# Editing a minibinder against the LexA repressor

The surface covered by this binder is a short stretch of helix and the loops at either end of it on LexA, the gammaproteobacterial repressor of the SOS response to DNA damage. The patch has prolines and threonines at the start of the helix, a histidine, a glycine and a leucine along its side, and glutamates at its far end.

The target sequence: MAKKRTGVKKTEPAYTPKQGQYLAFIHHYQKLHGVAPAQADIQKYFKVTPPTVHGMLLKLEEKRYIRRQPGVARSIEILLPEKDIPDLK

The starting 93-residue minibinder: SIRYRKFSKEEKIRIVERALRIIKRILEYEYERWERNGKDERSRRILEEGLEHIEDIREMFERIKGYVDTDKLADAASLAAVLLEFLRREFGQ

In silico complex, binder last:
């Protein structure tokens, strides 16, 4: 969904719809399984390739929406509050 | 991965440059093969993804040359490594 302009004094986190869906999946995967998804889990869900997942994770990390430990499986942590994570479609 | 954060700036630069040369060579070779072999859709999509990601890696690398800290070098190296492994797997190289 497009971000709506509001009367908010601060800039809201402005993820794209695709970035939001990645955040939603990571969040819900963690809630369901008790651990973060591996990159392969993300690949299977979105039906995308390894470099596409890796590139997206780097973008989310740059935006500080997540952090991760490079080379450590299942180390993704969402840095946004739950209220800012969109519904998974 | 994590090992790229431990390398010196110079080592990271060499890693990225080498990976970009190899990726470029693979993409050039596989584009020629694709043109000769009936321009199949699967290979086209892989080649387009390769071109997109090589551009992402170059953008990260250019930031480093200008002024940017070494975390972007590690990111460029890691994405280059993931792309190279993907291309080798998909094209049997």

Nothing here was measured in an experiment; all structures and binding effects are computational predictions.

In the starting model, binder helix 3 lay along the target helix, with Lys72 beside target Glu62 at one end and Phe86 over target Thr49, Pro50 and Pro51 at the other. Binder helix 2 contributed Glu49 and His53, and the binder's N-terminal loop rested on target Pro70. Each step below was made on the best design so far, the incumbent, and compared with it.

## Step 1: D75P

Binder Asp75, in helix 3, lay against target Leu58 and was changed to proline. The thing to know about D75P is that it left the predicted interaction about where it was. Proline still touched Leu58, suggesting that this contact did not need a carboxylate. Binder Ile2, Glu49 and Val82 lost their packing on target Pro70, Thr49 and Pro50, respectively, at no evident net cost. The starting design remained the incumbent.

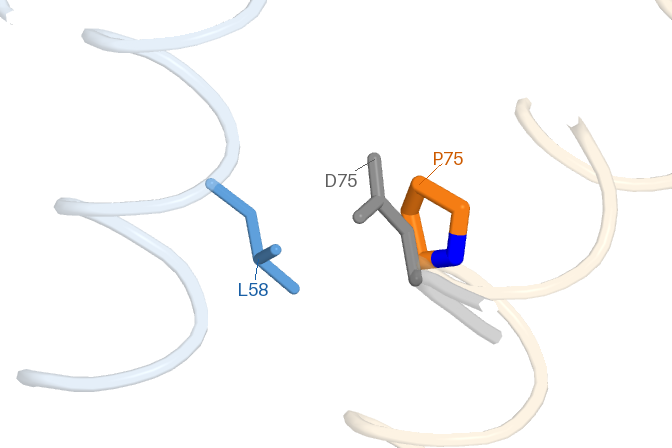
D75P beside target Leu58, with the old side chain in gray, the new one in orange and the target residue in blue. Here and below, any dashes link polar atoms that lie close in one sampled model; some don't hold up in repeat predictions, and the text doesn't count them.

## Step 2: K72N

Binder Lys72, in helix 3, packed against target Glu62 and formed a salt bridge with it. Following K72N, the binder was predicted to bind far less tightly. The variant could not be placed reliably on the target. A short, neutral asparagine cannot replace a long, positive side chain in an ion pair, so loss of the bridge is the likely cause.

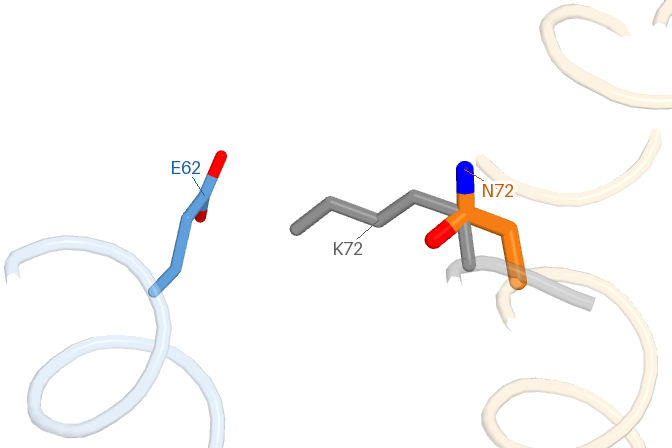
K72N shown with target Glu62.

## Step 3: H53T and K72T

Threonine replaced both binder His53, which touched target Pro51 from helix 2, and Lys72, the partner of target Glu62. For predicted binding, the pair was very harmful. No dependable model of the complex emerged. The positive charge at position 72 was again missing, but the loss cannot be divided between the edits.

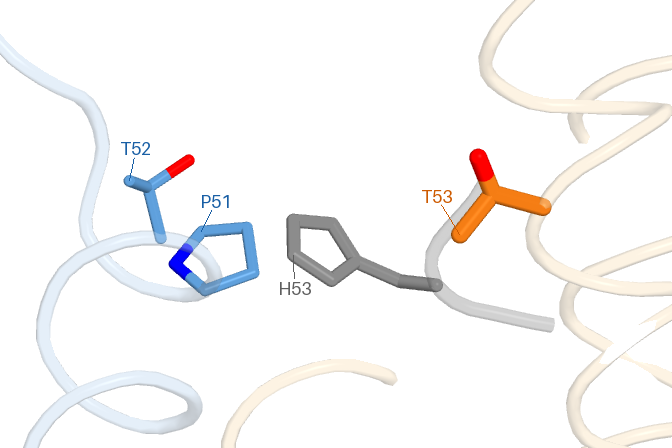
H53T with target Pro51 and Thr52, the variant overlaid on the earlier design's pose.

## Step 4: D75L and F86Y

In binder helix 3, Asp75, next to target Leu58, became leucine, while Phe86, covering target Thr49, Pro50 and Pro51, became tyrosine. This variant showed a large loss in computed affinity. Its position on the target was uncertain, so contacts offer no explanation. A poorly accommodated tyrosine hydroxyl is one possibility, but neither edit was tested alone.

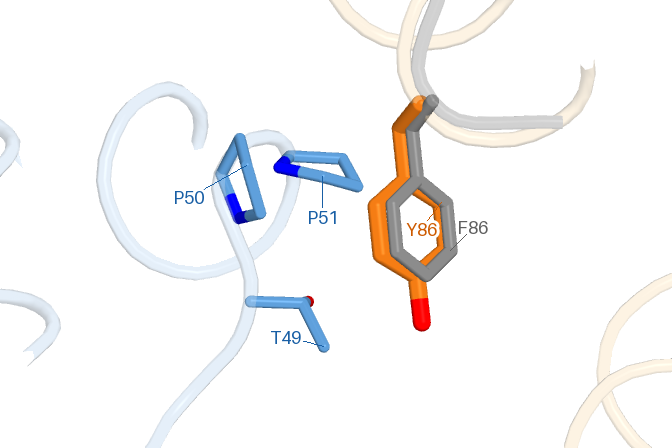
F86Y with target Thr49, Pro50 and Pro51, the variant superimposed on the earlier design's pose.

## Step 5: F86W

Binder Phe86, lying over target Thr49, Pro50 and Pro51, became tryptophan. With F86W, the binder was expected to bind far more avidly, and the variant became the incumbent. Trp86 touched the same target residues as before. Proline rings stack well against aromatic faces, so the broader indole probably covered this patch more completely.

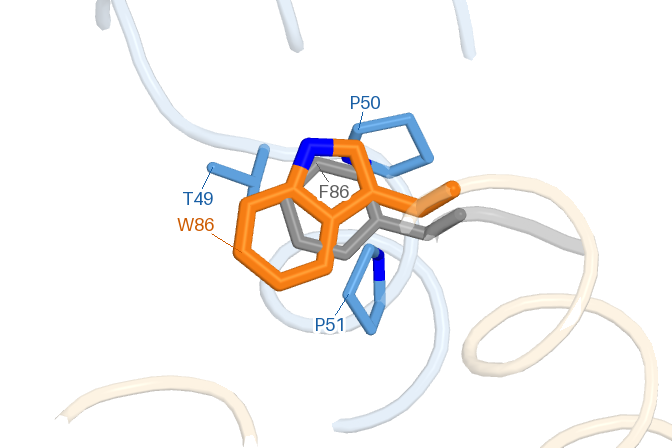
F86W beside target Thr49, Pro50 and Pro51.

## Step 6: E49N and L83I

Binder Glu49, in helix 2, hydrogen-bonded to target Thr49 and Thr52 and became asparagine. Binder Leu83, in helix 3, touched target Pro51 and became isoleucine. The thing to know about this pair is that it weakened the modelled interaction.

Asn49 still touched target Thr49 but made neither hydrogen bond, while Ile83 stayed on Pro51. Binder His53 switched its hydrogen bond from target Thr52 to Thr49, and binder Leu79 lost contact with target Gly55. The disturbed polar network is a plausible cause, though the isoleucine may have contributed.

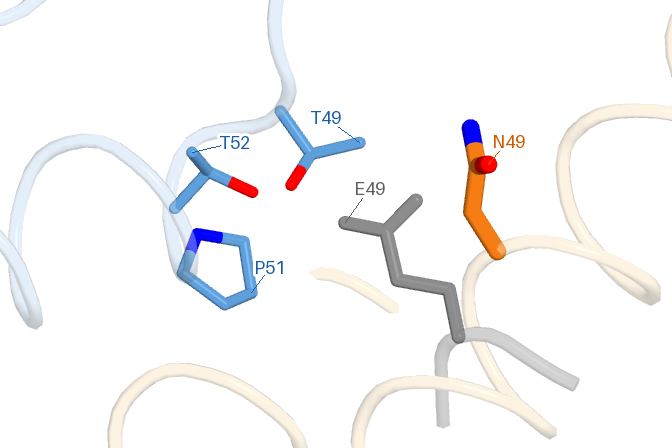
E49N with target Thr49, Pro51 and Thr52.

## Step 7: H53M

In the incumbent, binder His53 lay against target Pro51 and Thr52 and hydrogen-bonded to the latter. Following H53M, the binder was predicted to hold the target much less tightly. Methionine kept only the Pro51 contact. Its flexible, largely nonpolar chain apparently could not stand in for a ring that both packs and hydrogen-bonds.

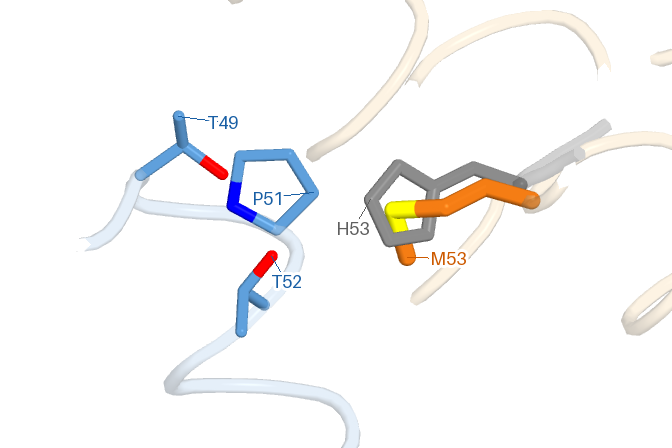
H53M near target Thr49, Pro51 and Thr52.

## Step 8: I22E

Binder Ile22, in helix 1, had no consistent contact with the target and was changed to glutamate. For predicted binding, I22E was essentially inconsequential, and it was not kept at this step. Glu22 made no consistent contact either, which probably explains why such a large change in chemistry mattered so little.

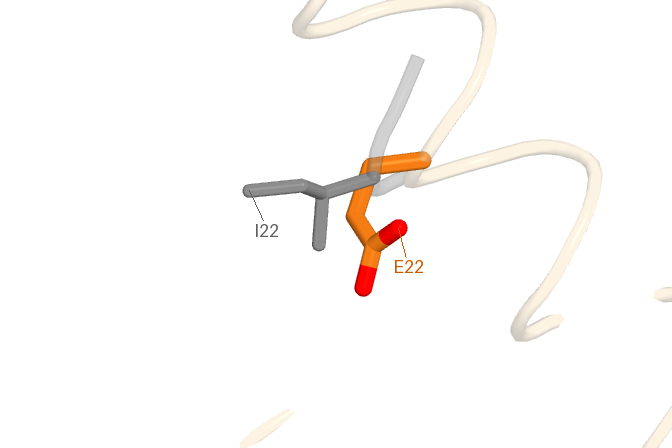
I22E, with no target residue close enough to be drawn.

## Step 9: R3Y

Arg3, in the binder's N-terminal loop, made no lasting contact with the target and became tyrosine. Variant R3Y showed a gain in computed affinity, and the edit joined F86W in the incumbent. Tyr3 only grazed target Pro70, which hardly accounts for the gain. Removing the arginine may have mattered as much as adding the ring.

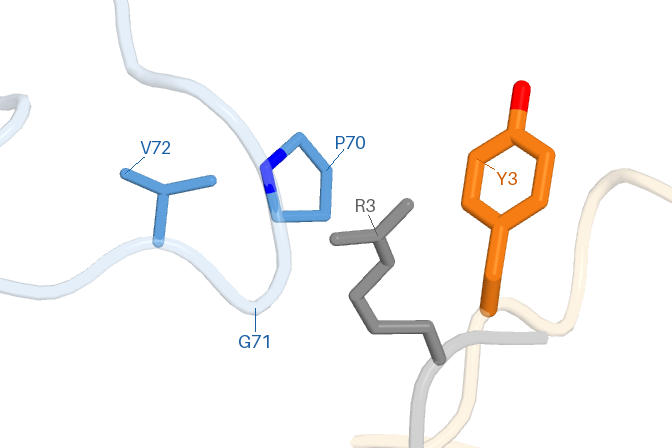
R3Y with target Pro70, Gly71 and Val72.

## Step 10: E49G

Glycine replaced binder Glu49, which packed against target Thr49 and hydrogen-bonded to it and to Thr52. With E49G, the binder was expected to bind far less avidly. Gly49 had no stable target contact, and the binder shifted: its His53 left target Pro51 and Thr52, while its Met60 came against Pro51. The glutamate probably anchored helix 2, although glycine may also have loosened the helix itself.

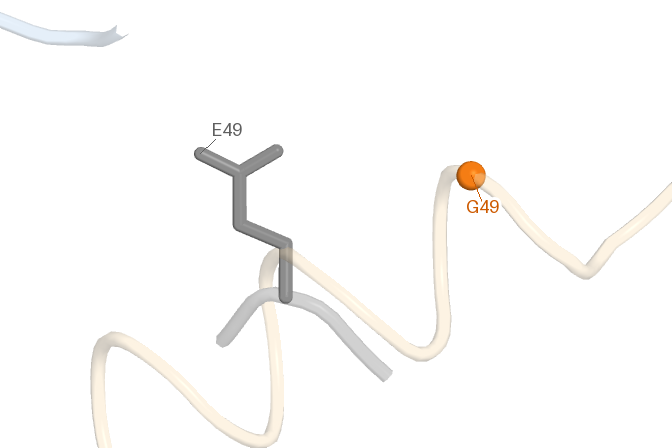
E49G, with the old binder overlaid on the new pose and no target residue near enough to be drawn.

## Step 11: E49V and L79G

Binder Glu49, the partner of target Thr49 and Thr52, became valine. Binder Leu79, which met target Pro51, His54 and Gly55 from helix 3, became glycine. The main point about these edits is that they greatly weakened the predicted interaction. No trustworthy binding arrangement was found. Removing hydrogen-bonding groups and central nonpolar packing together was presumably too much, though each edit's share is unknown.

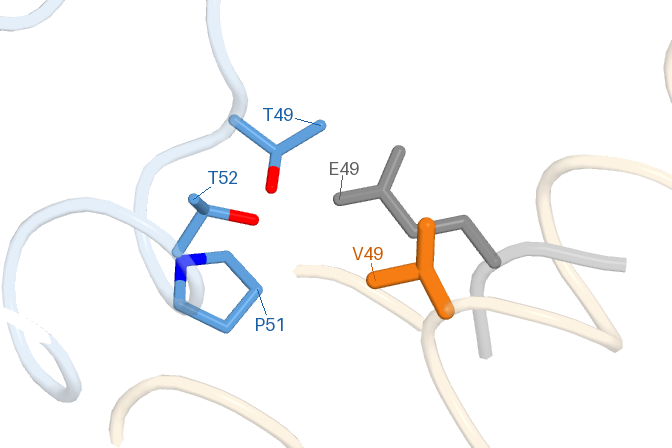
E49V with target Thr49, Pro51 and Thr52.

## Step 12: L79Y

Binder Leu79, against target Pro51, His54 and Gly55, became tyrosine. Following L79Y, the binder was predicted to bind less tightly. Tyr79 kept Pro51 and Gly55 and reached target Leu58, but gave up His54. The longer, flat side chain seems to have fitted this part of the helix less well than branched leucine.

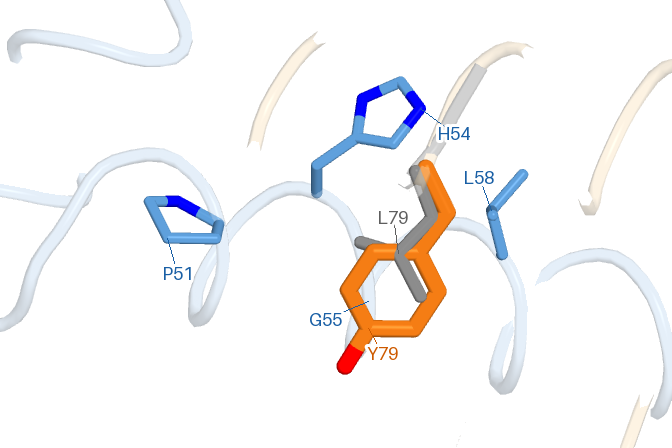
L79Y beside target Pro51, His54, Gly55 and Leu58.

## Step 13: D75W and L83Y

In binder helix 3, tryptophan replaced Asp75 beside target Leu58, and tyrosine replaced Leu83 beside target Pro51. For modelled binding, the combination was severely harmful. The complex could not be modelled with confidence. Either large ring might have crowded the helix away from the target, but there were no reliable contacts to confirm that.

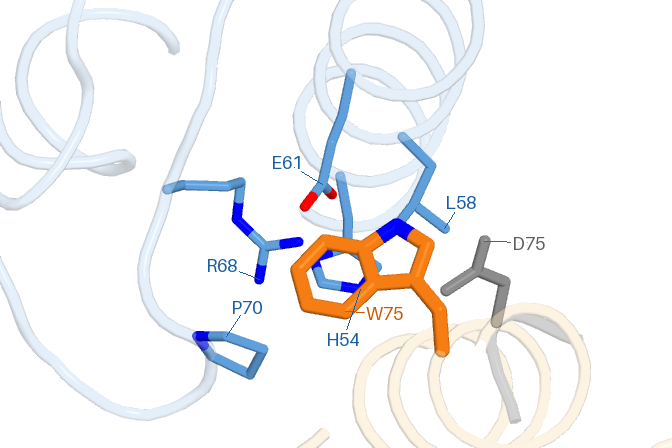
D75W with target His54, Leu58, Glu61, Arg68 and Pro70, the variant overlaid on the earlier design's pose.

## Step 14: Y3D and I22E

Binder Tyr3, which brushed target Pro70, became aspartate, and binder Ile22, away from the interface, became glutamate. This variant showed a gain in predicted affinity and became the incumbent, carrying both edits alongside Trp86.

Asp3 packed against Pro70, and binder Ser1 gained a contact with target Gly71, so the loop may have been better seated. I22E had made little difference in step 8, which hints at position 3, but Y3D was never tested alone. Added negative charge might also suit a target rich in lysine and arginine.

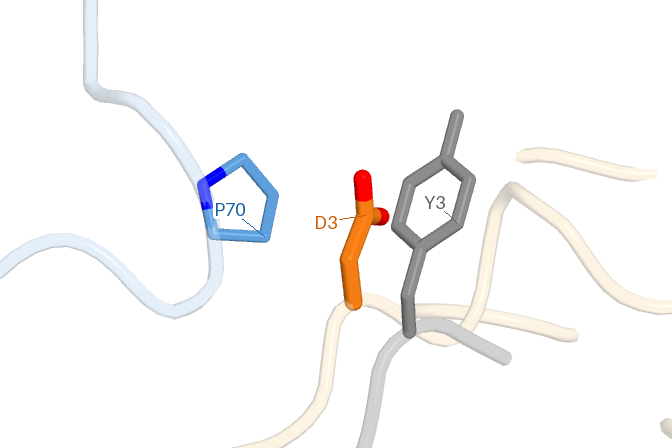
Y3D beside target Pro70.

## Step 15: H53L

Leucine replaced binder His53, which touched target Pro51 and Thr52 and hydrogen-bonded to Thr52. With H53L, the binder was expected to bind much less avidly. Like methionine, leucine retained Pro51 and lost Thr52 altogether. Both results suggest that nonpolar packing alone was not enough here.

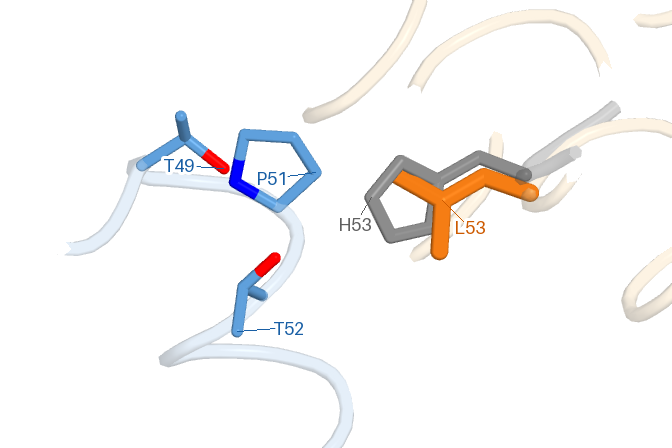
H53L with target Thr49, Pro51 and Thr52.

## Step 16: V82I

Binder Val82, in helix 3, sat against target Pro50, Pro51 and His54 and became isoleucine. The thing to know about V82I is that it weakened the computed interaction. Ile82 had the same partners, while the distant contact between binder Ser1 and target Gly71 disappeared. The local contacts do not explain the loss, though an extra carbon may have been awkward in a snug site.

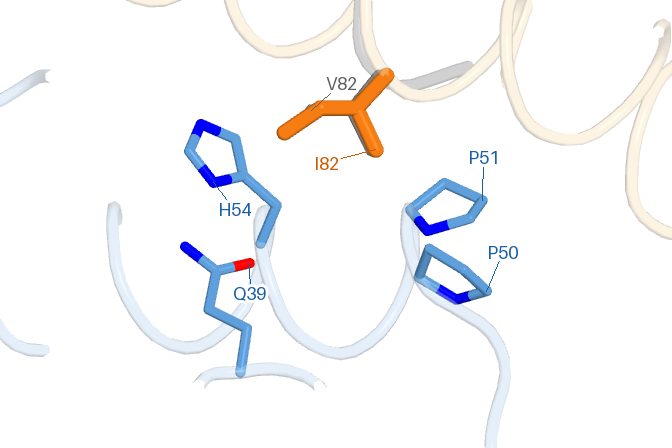
V82I among target Gln39, Pro50, Pro51 and His54.

## Step 17: H53S and L79F

Binder His53, on target Pro51 and Thr52, became serine, and binder Leu79, on target Pro51 and His54, became phenylalanine. Following these edits, the binder was predicted to bind far less tightly.

Ser53 scarcely reached Pro51 and had no hydrogen bond to Thr52. Phe79, like tyrosine before it, touched target Pro51, Gly55 and Leu58 but not His54. Binder Ser78 also lost its packing on His54, and binder Ser1 left target Gly71. Both edits plausibly contributed.

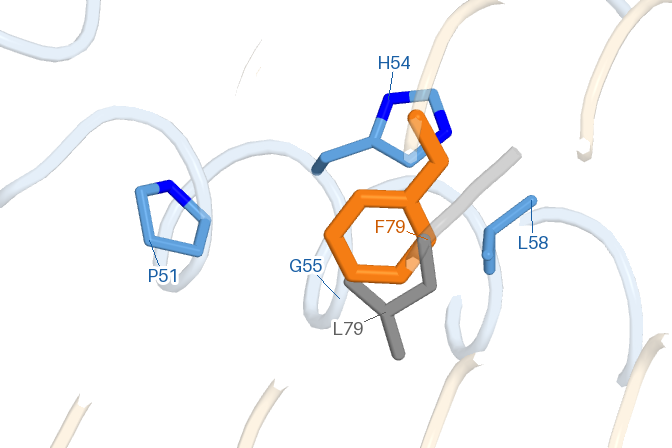
L79F with target Pro51, His54, Gly55 and Leu58.

## Step 18: L79D

Aspartate replaced binder Leu79, which rested on target Pro51 and His54. For predicted binding, L79D was very harmful. Asp79 lost Pro51 and made only glancing contact with target His54, Gly55 and Leu58, and binder Ser1 lost target Gly71. Binder Asp75 no longer sat near the like-charged target Glu61, but any relief was outweighed, probably by lost packing and the cost of partly burying a carboxylate.

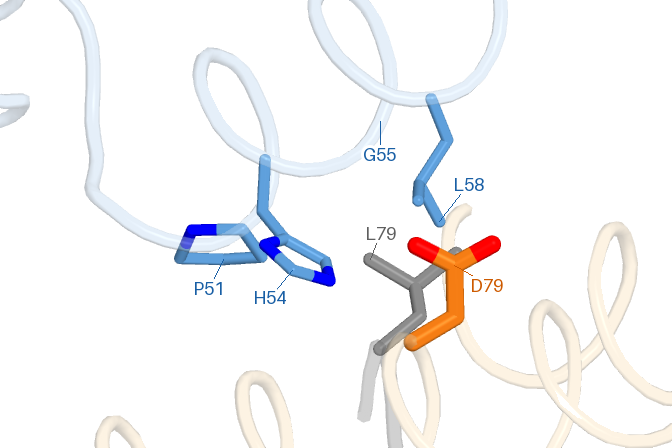
L79D near target Pro51, His54, Gly55 and Leu58.

## The final design: R3D, I22E and F86W

The best design overall was the variant from step 14, which was predicted to bind far better than the start and had a confidently modelled interface.

Its sequence: SIDYRKFSKEEKIRIVERALREIKRILEYEYERWERNGKDERSRRILEEGLEHIEDIREMFERIKGYVDTDKLADAASLAAVLLEWLRREFGQ

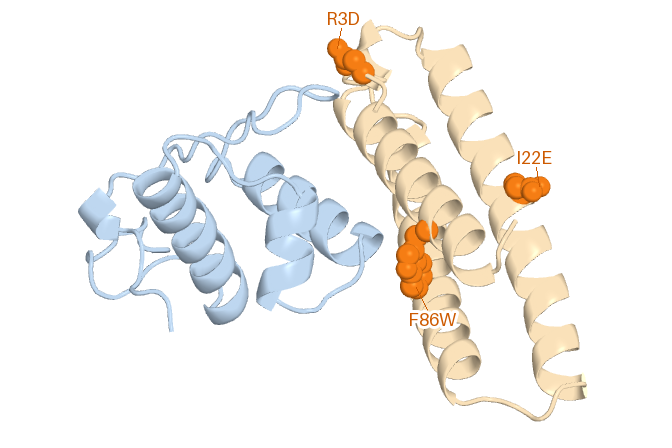
The whole final complex, with the target in pale blue, the binder in pale orange and the side chains that differ from the start as orange spheres.

## What this target wants from a binder

The predictions favored a close nonpolar fit around target Pro50, Pro51 and His54. At binder position 86, tryptophan did far better than phenylalanine. Its neighbors did best as modest aliphatic residues: valine beat isoleucine at 82, and leucine beat tyrosine and especially aspartate at 79. Binder Leu83 also covered Pro51, but was changed only in pairs, so its own requirements are less certain.

Polar partners were favored on both sides of that core. Binder Glu49 and His53 supplied hydrogen bonds to the target threonines, while binder Lys72 supplied a long, positive side chain for target Glu62. The final model also had a hydrogen bond from binder Ser78 to target His54 and a salt bridge from binder Arg5 to target Glu61, though neither position was edited.

The periphery allowed more freedom. Binder Asp3 together with Glu22 was preferred, and position 75 tolerated proline, although both pairs that put a large hydrophobic residue there fared badly. The predictions argue against making binder position 53 nonpolar, shortening the charged side chains at 49 or 72, or placing an aromatic ring or a carboxylate at 79.